The target is a transposon-transfer assisting protein from Christensenella, possibly a single domain of it: MEYFTVEETNLICIYDIRTRAGLLRDLYAATEDVYDPELLEVFKAVIHKLEGLTDGEYLELAPGLVPADDLEVDA

The starting binder is an antibody Fv: VH: EVQLVESGGGLIQPGGSLRLSCAASGLTVDDYAMSWVRQAPGKGLEWVSVLRTSGRTSYAGSVKGRFTISRDNSKNTLYLQMNSLRAEDTAVYYCARQTEVSSMDVWGQGTTVTVSS VL: DIQMTQSPSSLSASVGDRVTITCRASQSINSYLNWYQQKPGKAPKLLIYAADLLQSGVPSRFSGSGSGTDFTLTISSLQPEDFATYYCQQGNQDDTLTFGPGTKVDIK

Computed backbone of the complex, before any changes:
Amino acid sequence: MEYFTVEETNLICIYDIRTRAGLLRDLYAATEDVYDPELLEVFKAVIHKLEGLTDGEYLELAPGLVPADDLEVDA
Amino acid sequence: EVQLVESGGGLIQPGGSLRLSCAASGLTVDDYAMSWVRQAPGKGLEWVSVLRTSGRTSYAGSVKGRFTISRDNSKNTLYLQMNSLRAEDTAVYYCARQTEVSSMDVWGQGTTVTVSS
Amino acid sequence: DIQMTQSPSSLSASVGDRVTITCRASQSINSYLNWYQQKPGKAPKLLIYAADLLQSGVPSRFSGSGSGTDFTLTISSLQPEDFATYYCQQGNQDDTLTFGPGTKVDIK
């Protein structure tokens, strides 16, 4: 599934991804401290995409959220 | 609880000077960009000045050269030194905490400066 | 300095109406546009930051949109407590900040 870009997935994986609501809360809290305009647009894109999902749709996506540089053997 | 409290406003004649203070609690003034915003009676909001965490300052053109923003970290207090006051400086003066996206998410209640003969 | 305009300067609307306020910057400010509500005798209150992000504790009937030079604040269903003046404010690309002239919303 390609709902999130690589950059968006890498951002998401910094945070606790267990619930959509918890992830949104953490992302919103971070946005006031984002000085880089390009990074701010990644935050906003992720927030808006998450707001467009139901909790159930998010839970279907969450297992696939793996950082690009974390491609070791699966557990 | 985060709180900003302004003081030092009053009635002053043109050409006079005043120093406004903004005492902070629940936040450290050194950790945030801090701004002064004013509002003349019946008018809109006008940004006056910002003091950034780096120590860099900026001023609206209407006050540049007359006003100086500063802070005293030991007192956790922001200041606005206003010199050569003019009638058009008459306003309610607010201090505000400024985020990195330039939003002002915490405001004081304001202090009134009246510049009149 | 970046010039900010707002439209309309004032409006009257009924409870339940959809209200739209626009803000325009004289040059691109990316998404560094904030919206404030101010009621008479009170300090301004931040509603929307970064063009379209809702400040904590602000009702979801408020929303923002836009980027670059053209921005919109929308109240999806106007409530009696929304009587206020609304300001946009920019702070992109230089050390200065600019408020729009304000839009007064009267509930009728």
């Amino acid at each position: 599934m390609e709902y999130f870009t690589v950059e968006e997935t890498n951002l998401i994986c910094i945070y606790d991804i267990r619930t959509r609501a918890g992830l949104l809360r953490d992302l919103y809290a971070a946005t006031e401290d984002v000085y880089d305009p390009e990074l701010l647009e990644v935050f906003k894109a992720v927030i808006h995409k998450l707001e467009g999902l139901t909790d159930g749709e998010y839970l279907e996506l969450a297992p696939g959220l793996v950082p690009a540089d974390d491609l070791e053997v699966d557990a | 609880e985060v709180q900003l409290v302004e003081s030092g406003g009053g009635l002053i004649q043109p050409g006079g000077s005043l120093r406004l203070s903004c005492a902070a609690s629940g936040l450290t003034v050194d950790d945030y960009a801090m701004s002064w915003v004013r509002q003349a009676p019946g008018k809109g909001l006008e940004w006056v000045s910002v003091l950034r965490t780096s120590g860099r300052t900026s001023y609206a053109g209407s006050v540049k050269g007359r006003f100086t923003i500063s802070r005293d970290n030991s007192k956790n207090t922001l200041y606005l030194q206003m010199n050569s006051l003019r009638a058009e400086d008459t306003a309610v003066y607010y201090c505000a905490r400024q985020t990195e996206v330039s939003s002002m998410d915490v405001w004081g209640q304001g202090t009134t400066v009246t510049v009149s003969s | 300095d970046i010039q900010m305009t707002q439209s309309p300067s004032s409006l009257s609307a009924s409870v339940g109406d959809r209200v739209t306020i626009t803000c325009r910057a004289s040059q691109s400010i990316n998404s560094y546009l904030n919206w404030y509500q101010q009621k008479p005798g009170k300090a301004p209150k931040l509603l929307i930051y970064a063009a379209d992000l809702l400040q904590s504790g602000v009702p979801s009937r408020f929303s923002g949109s836009g980027s670059g030079t053209d921005f919109t604040l929308t109240i999806s269903s106007l409530q009696p407590e929304d009587f206020a003046t609304y300001y946009c404010q920019q702070g992109n690309q230089d050390d200065t900040l600019t408020f729009g002239p304000g839009t007064k919303v009267d509930i009728k």

The site on the target comprises helical residues Y28, T31, E32, D33, P37, L40, E41, K44, I47 and H48, plus loop residues V34, Y35 and D36. Numbering runs sequentially along each chain, VH and VL included. Every structure, and every verdict on whether binding rises, falls or holds, is computed rather than measured. Each step mutates the parent, the best design so far.

The starting Fv has no reliable pose, so its contacts are unknown. Do VL S31R, Y32L and L54I, in CDR-L1 and CDR-L2, cost us any binding? Yes, predicted binding drops. The variant also lacks a dependable pose, leaving the loss unexplained.

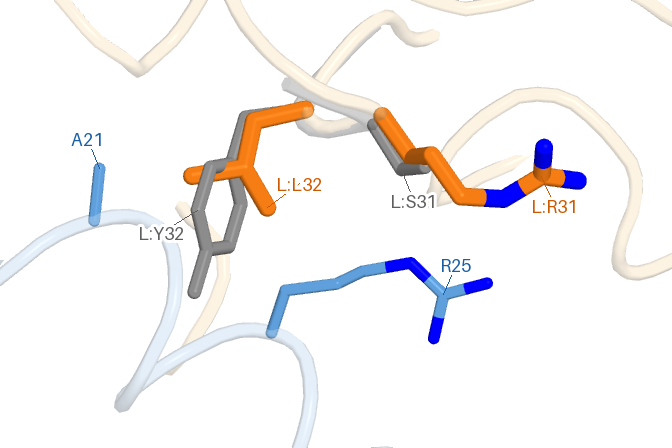
VL Y32L and S31R near target A21 and R25, with the old binder laid onto the new pose, old side chains gray, new ones orange and target residues blue. These views use one predicted model apiece and draw its polar contacts as dashes; a bond that most other predictions lack is treated as absent in the text.

What of VH T99I and V101E, which put a hydrophobe and an acid into CDR-H3? They impair predicted binding. The placement stays uncertain, and the parent stays too.

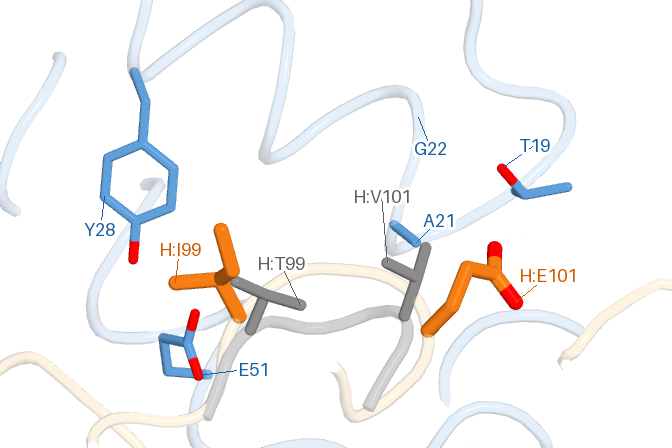
VH V101E and T99I near target T19, A21, Y28 and E51, with the old binder laid onto the new pose.

Should a variant with VL S31Q, Y32M and A50F, the last adding a ring to CDR-L2, bind worse than the parent? Yes, it is expected to, and there are no trustworthy contacts to say why.

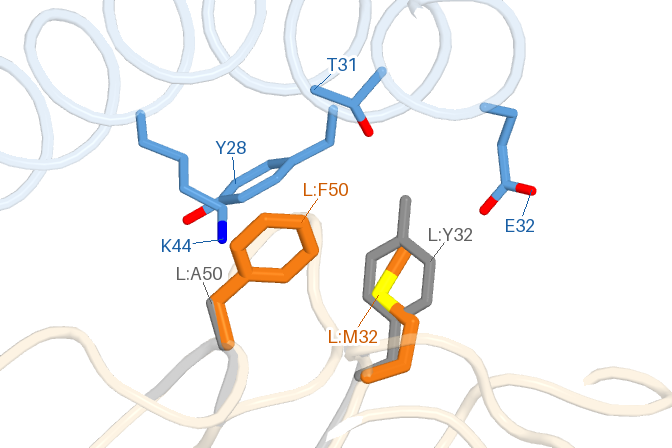
VL A50F and Y32M near target Y28, T31, E32 and K44, with the old binder laid onto the new pose.

Is there a price for combining VH T99I and E100N with Y49L in the VL framework? Yes, computed binding falls. Removing an acid and an aromatic ring brings no clear pose.

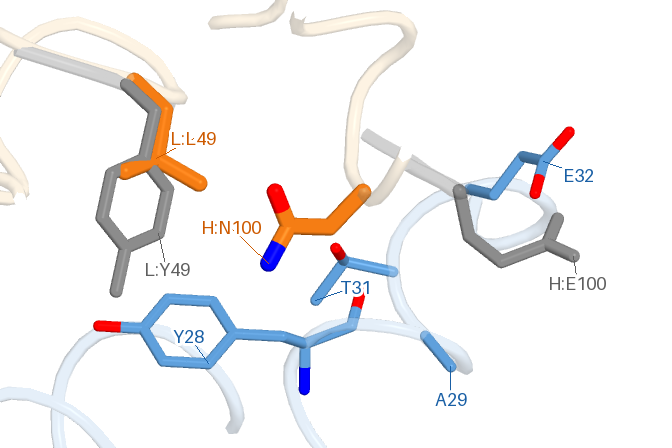
VH E100N and VL Y49L near target Y28, T31 and E32, with the old binder laid onto the new pose.

Briefly, what do VH D105S and VL Y32L, both smaller side chains, do to binding? They weaken it in the model, and the Fv remains unsettled.

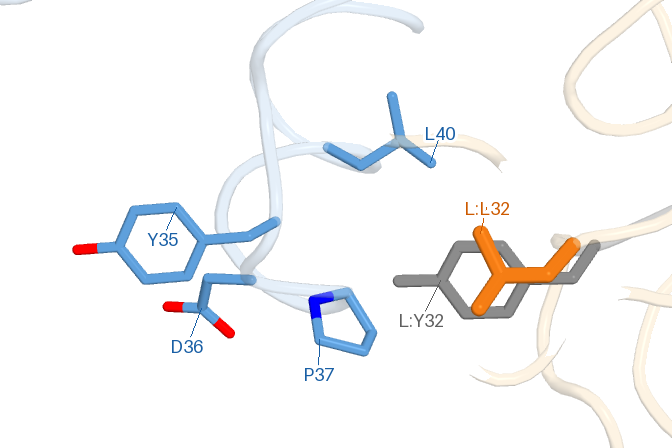
VL Y32L beside target Y35, D36, P37 and L40.

Would we expect worse binding with VL N30Y and Q55K, a ring in CDR-L1 and a positive charge in CDR-L2? Yes, worse than the parent, again without an interface to interpret.

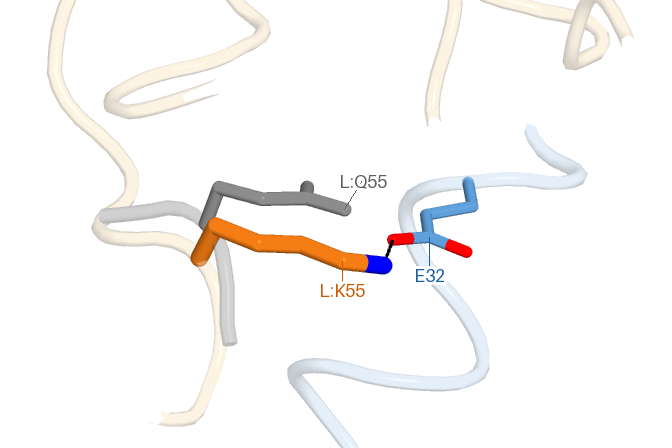
VL Q55K beside target E32.

Does pairing VL N30Y with Y49F, which removes a framework hydroxyl, sacrifice binding? No, predicted binding rises greatly, and this becomes the parent. A credible pose appears, with VL Y30 against target P37 and VL F49 against target Y28. Aromatic rings suit both proline and tyrosine partners. Since N30Y did not rescue the previous step, Y49F may be the key, though neither is tested alone.

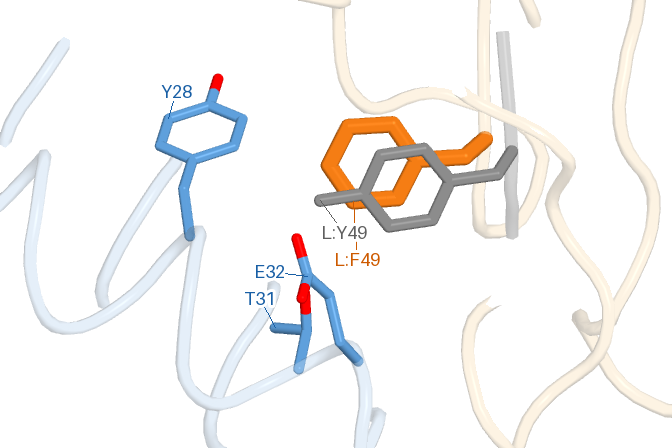
VL Y49F beside target Y28, T31 and E32.

Now there are contacts to reason from. VH D105 lies close to the like-charged target E32, and VL Q55 makes no lasting contact. VL Y32 rests on target Y35, P37 and L40 and hydrogen-bonds to the backbone of V34 and Y35. How do VH D105N, VL Y32F and VL Q55K affect binding? They improve the prediction, and all three are carried forward. VH N105 hydrogen-bonds to target E32, and VL K55 forms a salt bridge with it. VL F32 loses the hydrogen bonds but keeps the packing, while VL F49 also reaches target T31. Trading repulsion for attraction around target E32 probably helps, although the mutations cannot be separated.

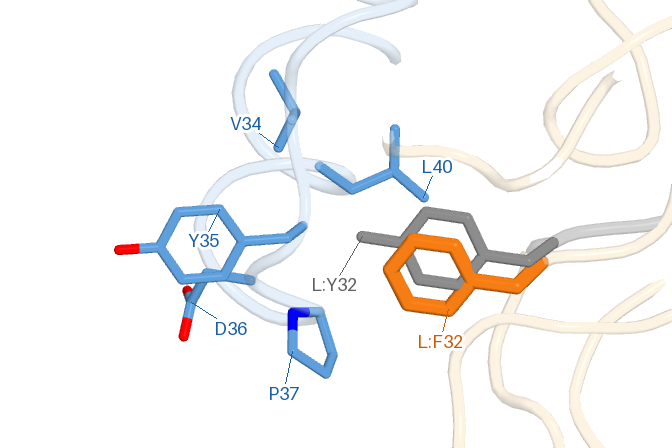
VL Y32F beside target V34, Y35, D36, P37 and L40.

VL F32 covers target Y35, P37 and L40, and VL F49 meets target Y28, T31 and E32. Should restoring both hydroxyls, through F32Y and F49Y, make a poorer binder? Yes, the prediction is far worse, and the pose dissolves. Tyrosine at VL 32 was compatible with a pose earlier, so suspicion falls on VL 49, where a hydroxyl may be crowded or costly to bury.

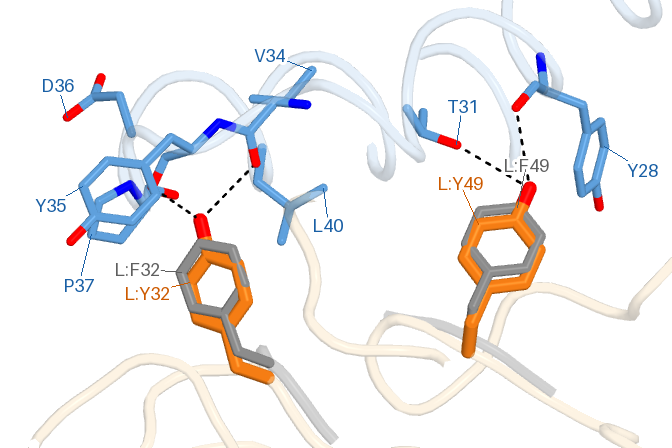
VL F32Y and F49Y beside target Y28, T31, Y35, P37 and L40.

VL S31 hydrogen-bonds to target E41 and K44, while VL D52 forms a salt bridge with K44 and a hydrogen bond with H48. Do VL S31A and D52Y cost us anything? Yes, a great deal of predicted binding. The Fv shifts to a different pose, with VL A31 at target Y28 and VL Y52 against target R25. The lost polar network probably anchored the parent's orientation.

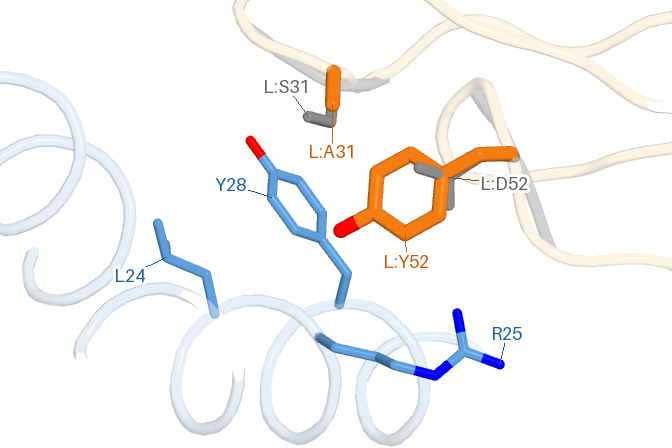
VL S31A and D52Y near target L24, R25 and Y28, with the old binder laid onto the new pose.

VH V101 packs against target E32 and shares a backbone hydrogen bond with it. VL Y30 lies on target P37, and VL N92, in CDR-L3, grazes target Y35. What follows from VH V101I, VL Y30S and VL N92Y? Modelled binding is badly impaired, and no reliable pose survives. Serine may leave the proline uncovered, or either larger residue may crowd the interface.

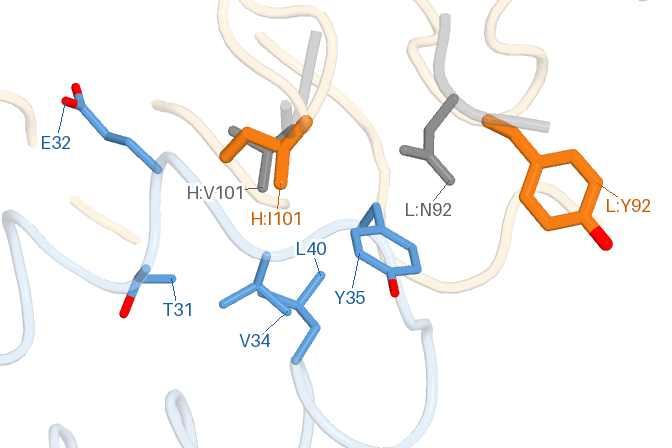
VH V101I and VL N92Y near target E32, V34, Y35 and L40, with the variant laid onto the parent's pose.

VL L53 nestles among target Y28, T31, K44 and I47, while VL F32 covers the patch around target P37. Should VL F32W and L53N bind worse than the parent? Yes, far worse by prediction, with the placement lost. Tryptophan may be too bulky, and asparagine is a poor substitute for leucine's nonpolar surface.

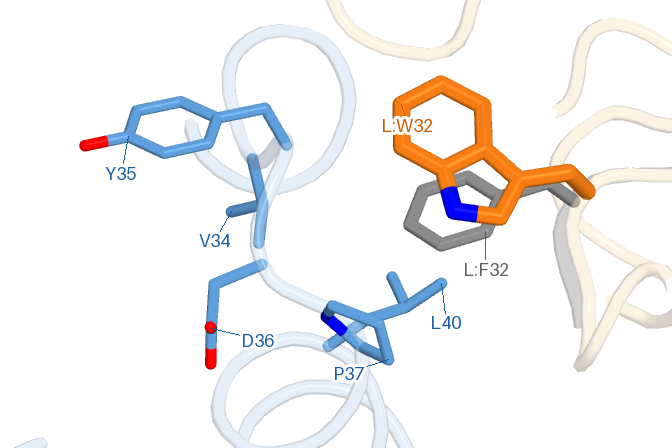
VL F32W near target V34, Y35, D36, P37 and L40, with the variant laid onto the parent's pose.

VL F49 and L53 both touch target Y28 and T31. Does enlarging them, with F49W and L53Y, carry a penalty? Yes, computed binding falls sharply and the pose becomes unreliable. Two larger rings may overfill their shared space.

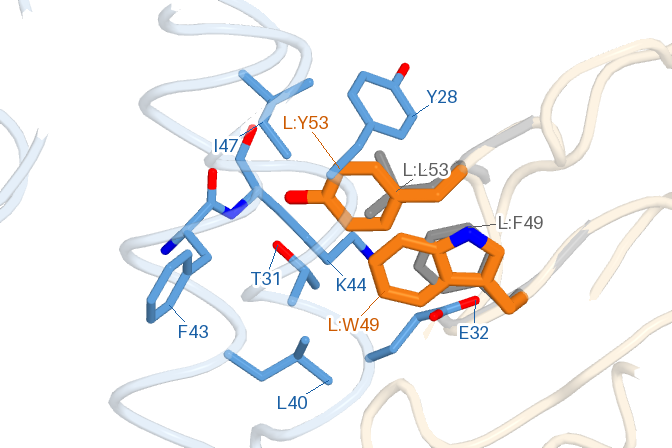
VL L53Y and F49W near target Y28, T31, E32, K44 and I47, with the variant laid onto the parent's pose.

In CDR-L3, VL N92 only brushes target Y35, and VL D94 has no regular partner. What do N92G and D94R mean for binding? They improve it in the model, giving a new parent. VL G92 makes no steady contact, VL R94 skims target Y35, and VH T99 gains a hydrogen bond to the backbone of target E32. These contacts explain little, but replacing an acid with a base may suit this acidic target.

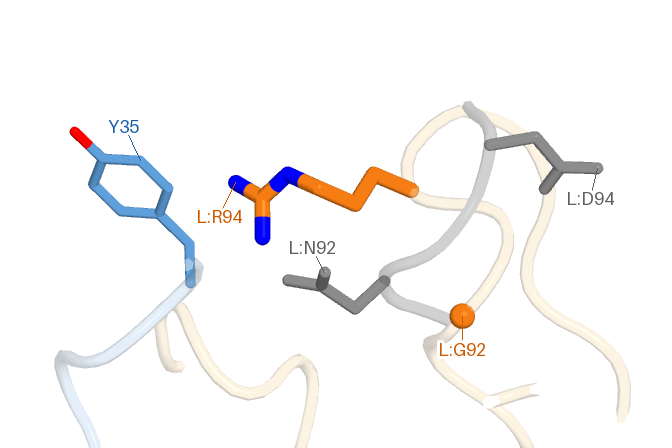
VL D94R and N92G beside target Y35.

VL F32, F49 and L53 together cover a stretch from target Y28 to I47. Would shrinking them, with F32L, F49S and L53T, be expected to weaken binding? Yes, severely, and the pose is no longer dependable. The smaller side chains probably leave too little nonpolar contact, though no single one can be blamed.

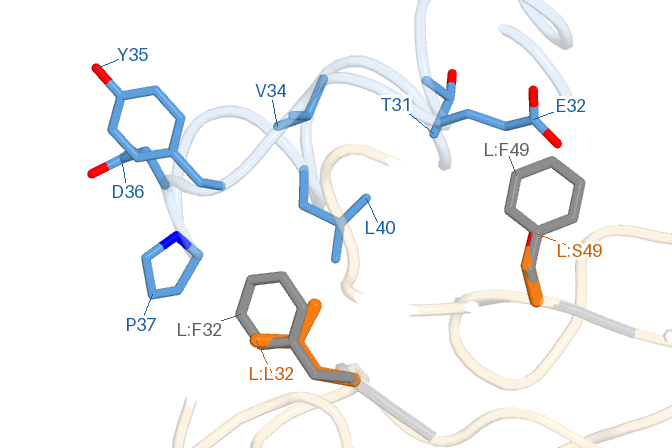
VL F32L and F49S near target T31, E32, Y35, P37 and L40, with the variant laid onto the parent's pose.

The best design overall carries VH D105N and VL N30Y, Y32F, Y49F, Q55K, N92G and D94R. It has a confident modelled interface and is predicted to bind far better than the start.

Its sequence is: VH: EVQLVESGGGLIQPGGSLRLSCAASGLTVDDYAMSWVRQAPGKGLEWVSVLRTSGRTSYAGSVKGRFTISRDNSKNTLYLQMNSLRAEDTAVYYCARQTEVSSMNVWGQGTTVTVSS VL: DIQMTQSPSSLSASVGDRVTITCRASQSIYSFLNWYQQKPGKAPKLLIFAADLLKSGVPSRFSGSGSGTDFTLTISSLQPEDFATYYCQQGGQRDTLTFGPGTKVDIK

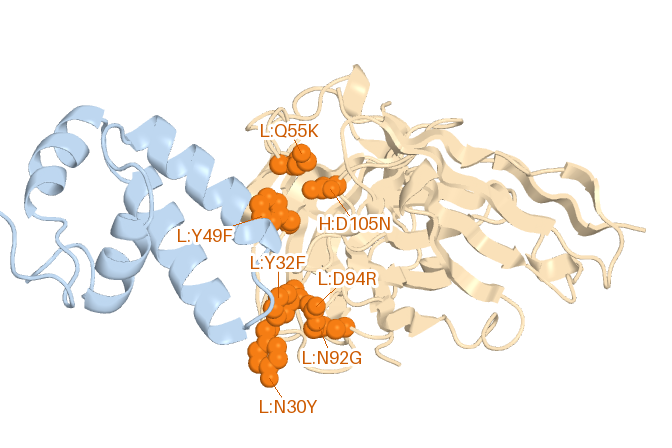
The final complex, with the target pale blue, the binder pale orange and side chains that differ from the start as orange spheres.

What does this target want from a binder? The predictions favor closely fitted nonpolar side chains: VL F49 and L53 against target Y28 and T31, and aromatic VL Y30 and F32 over the patch around target P37. They favor keeping VL S31 and D52 as polar partners for target E41, K44 and H48. Target E32 is best met by backbone hydrogen bonds involving VH T99, E100 and V101, and by a neutral donor at VH 105. Lysine at VL 55 may help, although its salt bridge is not evident in the final model.

Judging from mutations made in groups, the predictions argue against an acid at VH 105, a hydroxyl on the VL 49 ring, stripping the polar groups from VL 31 and 52, and markedly enlarging or shrinking VL 32, 49 and 53.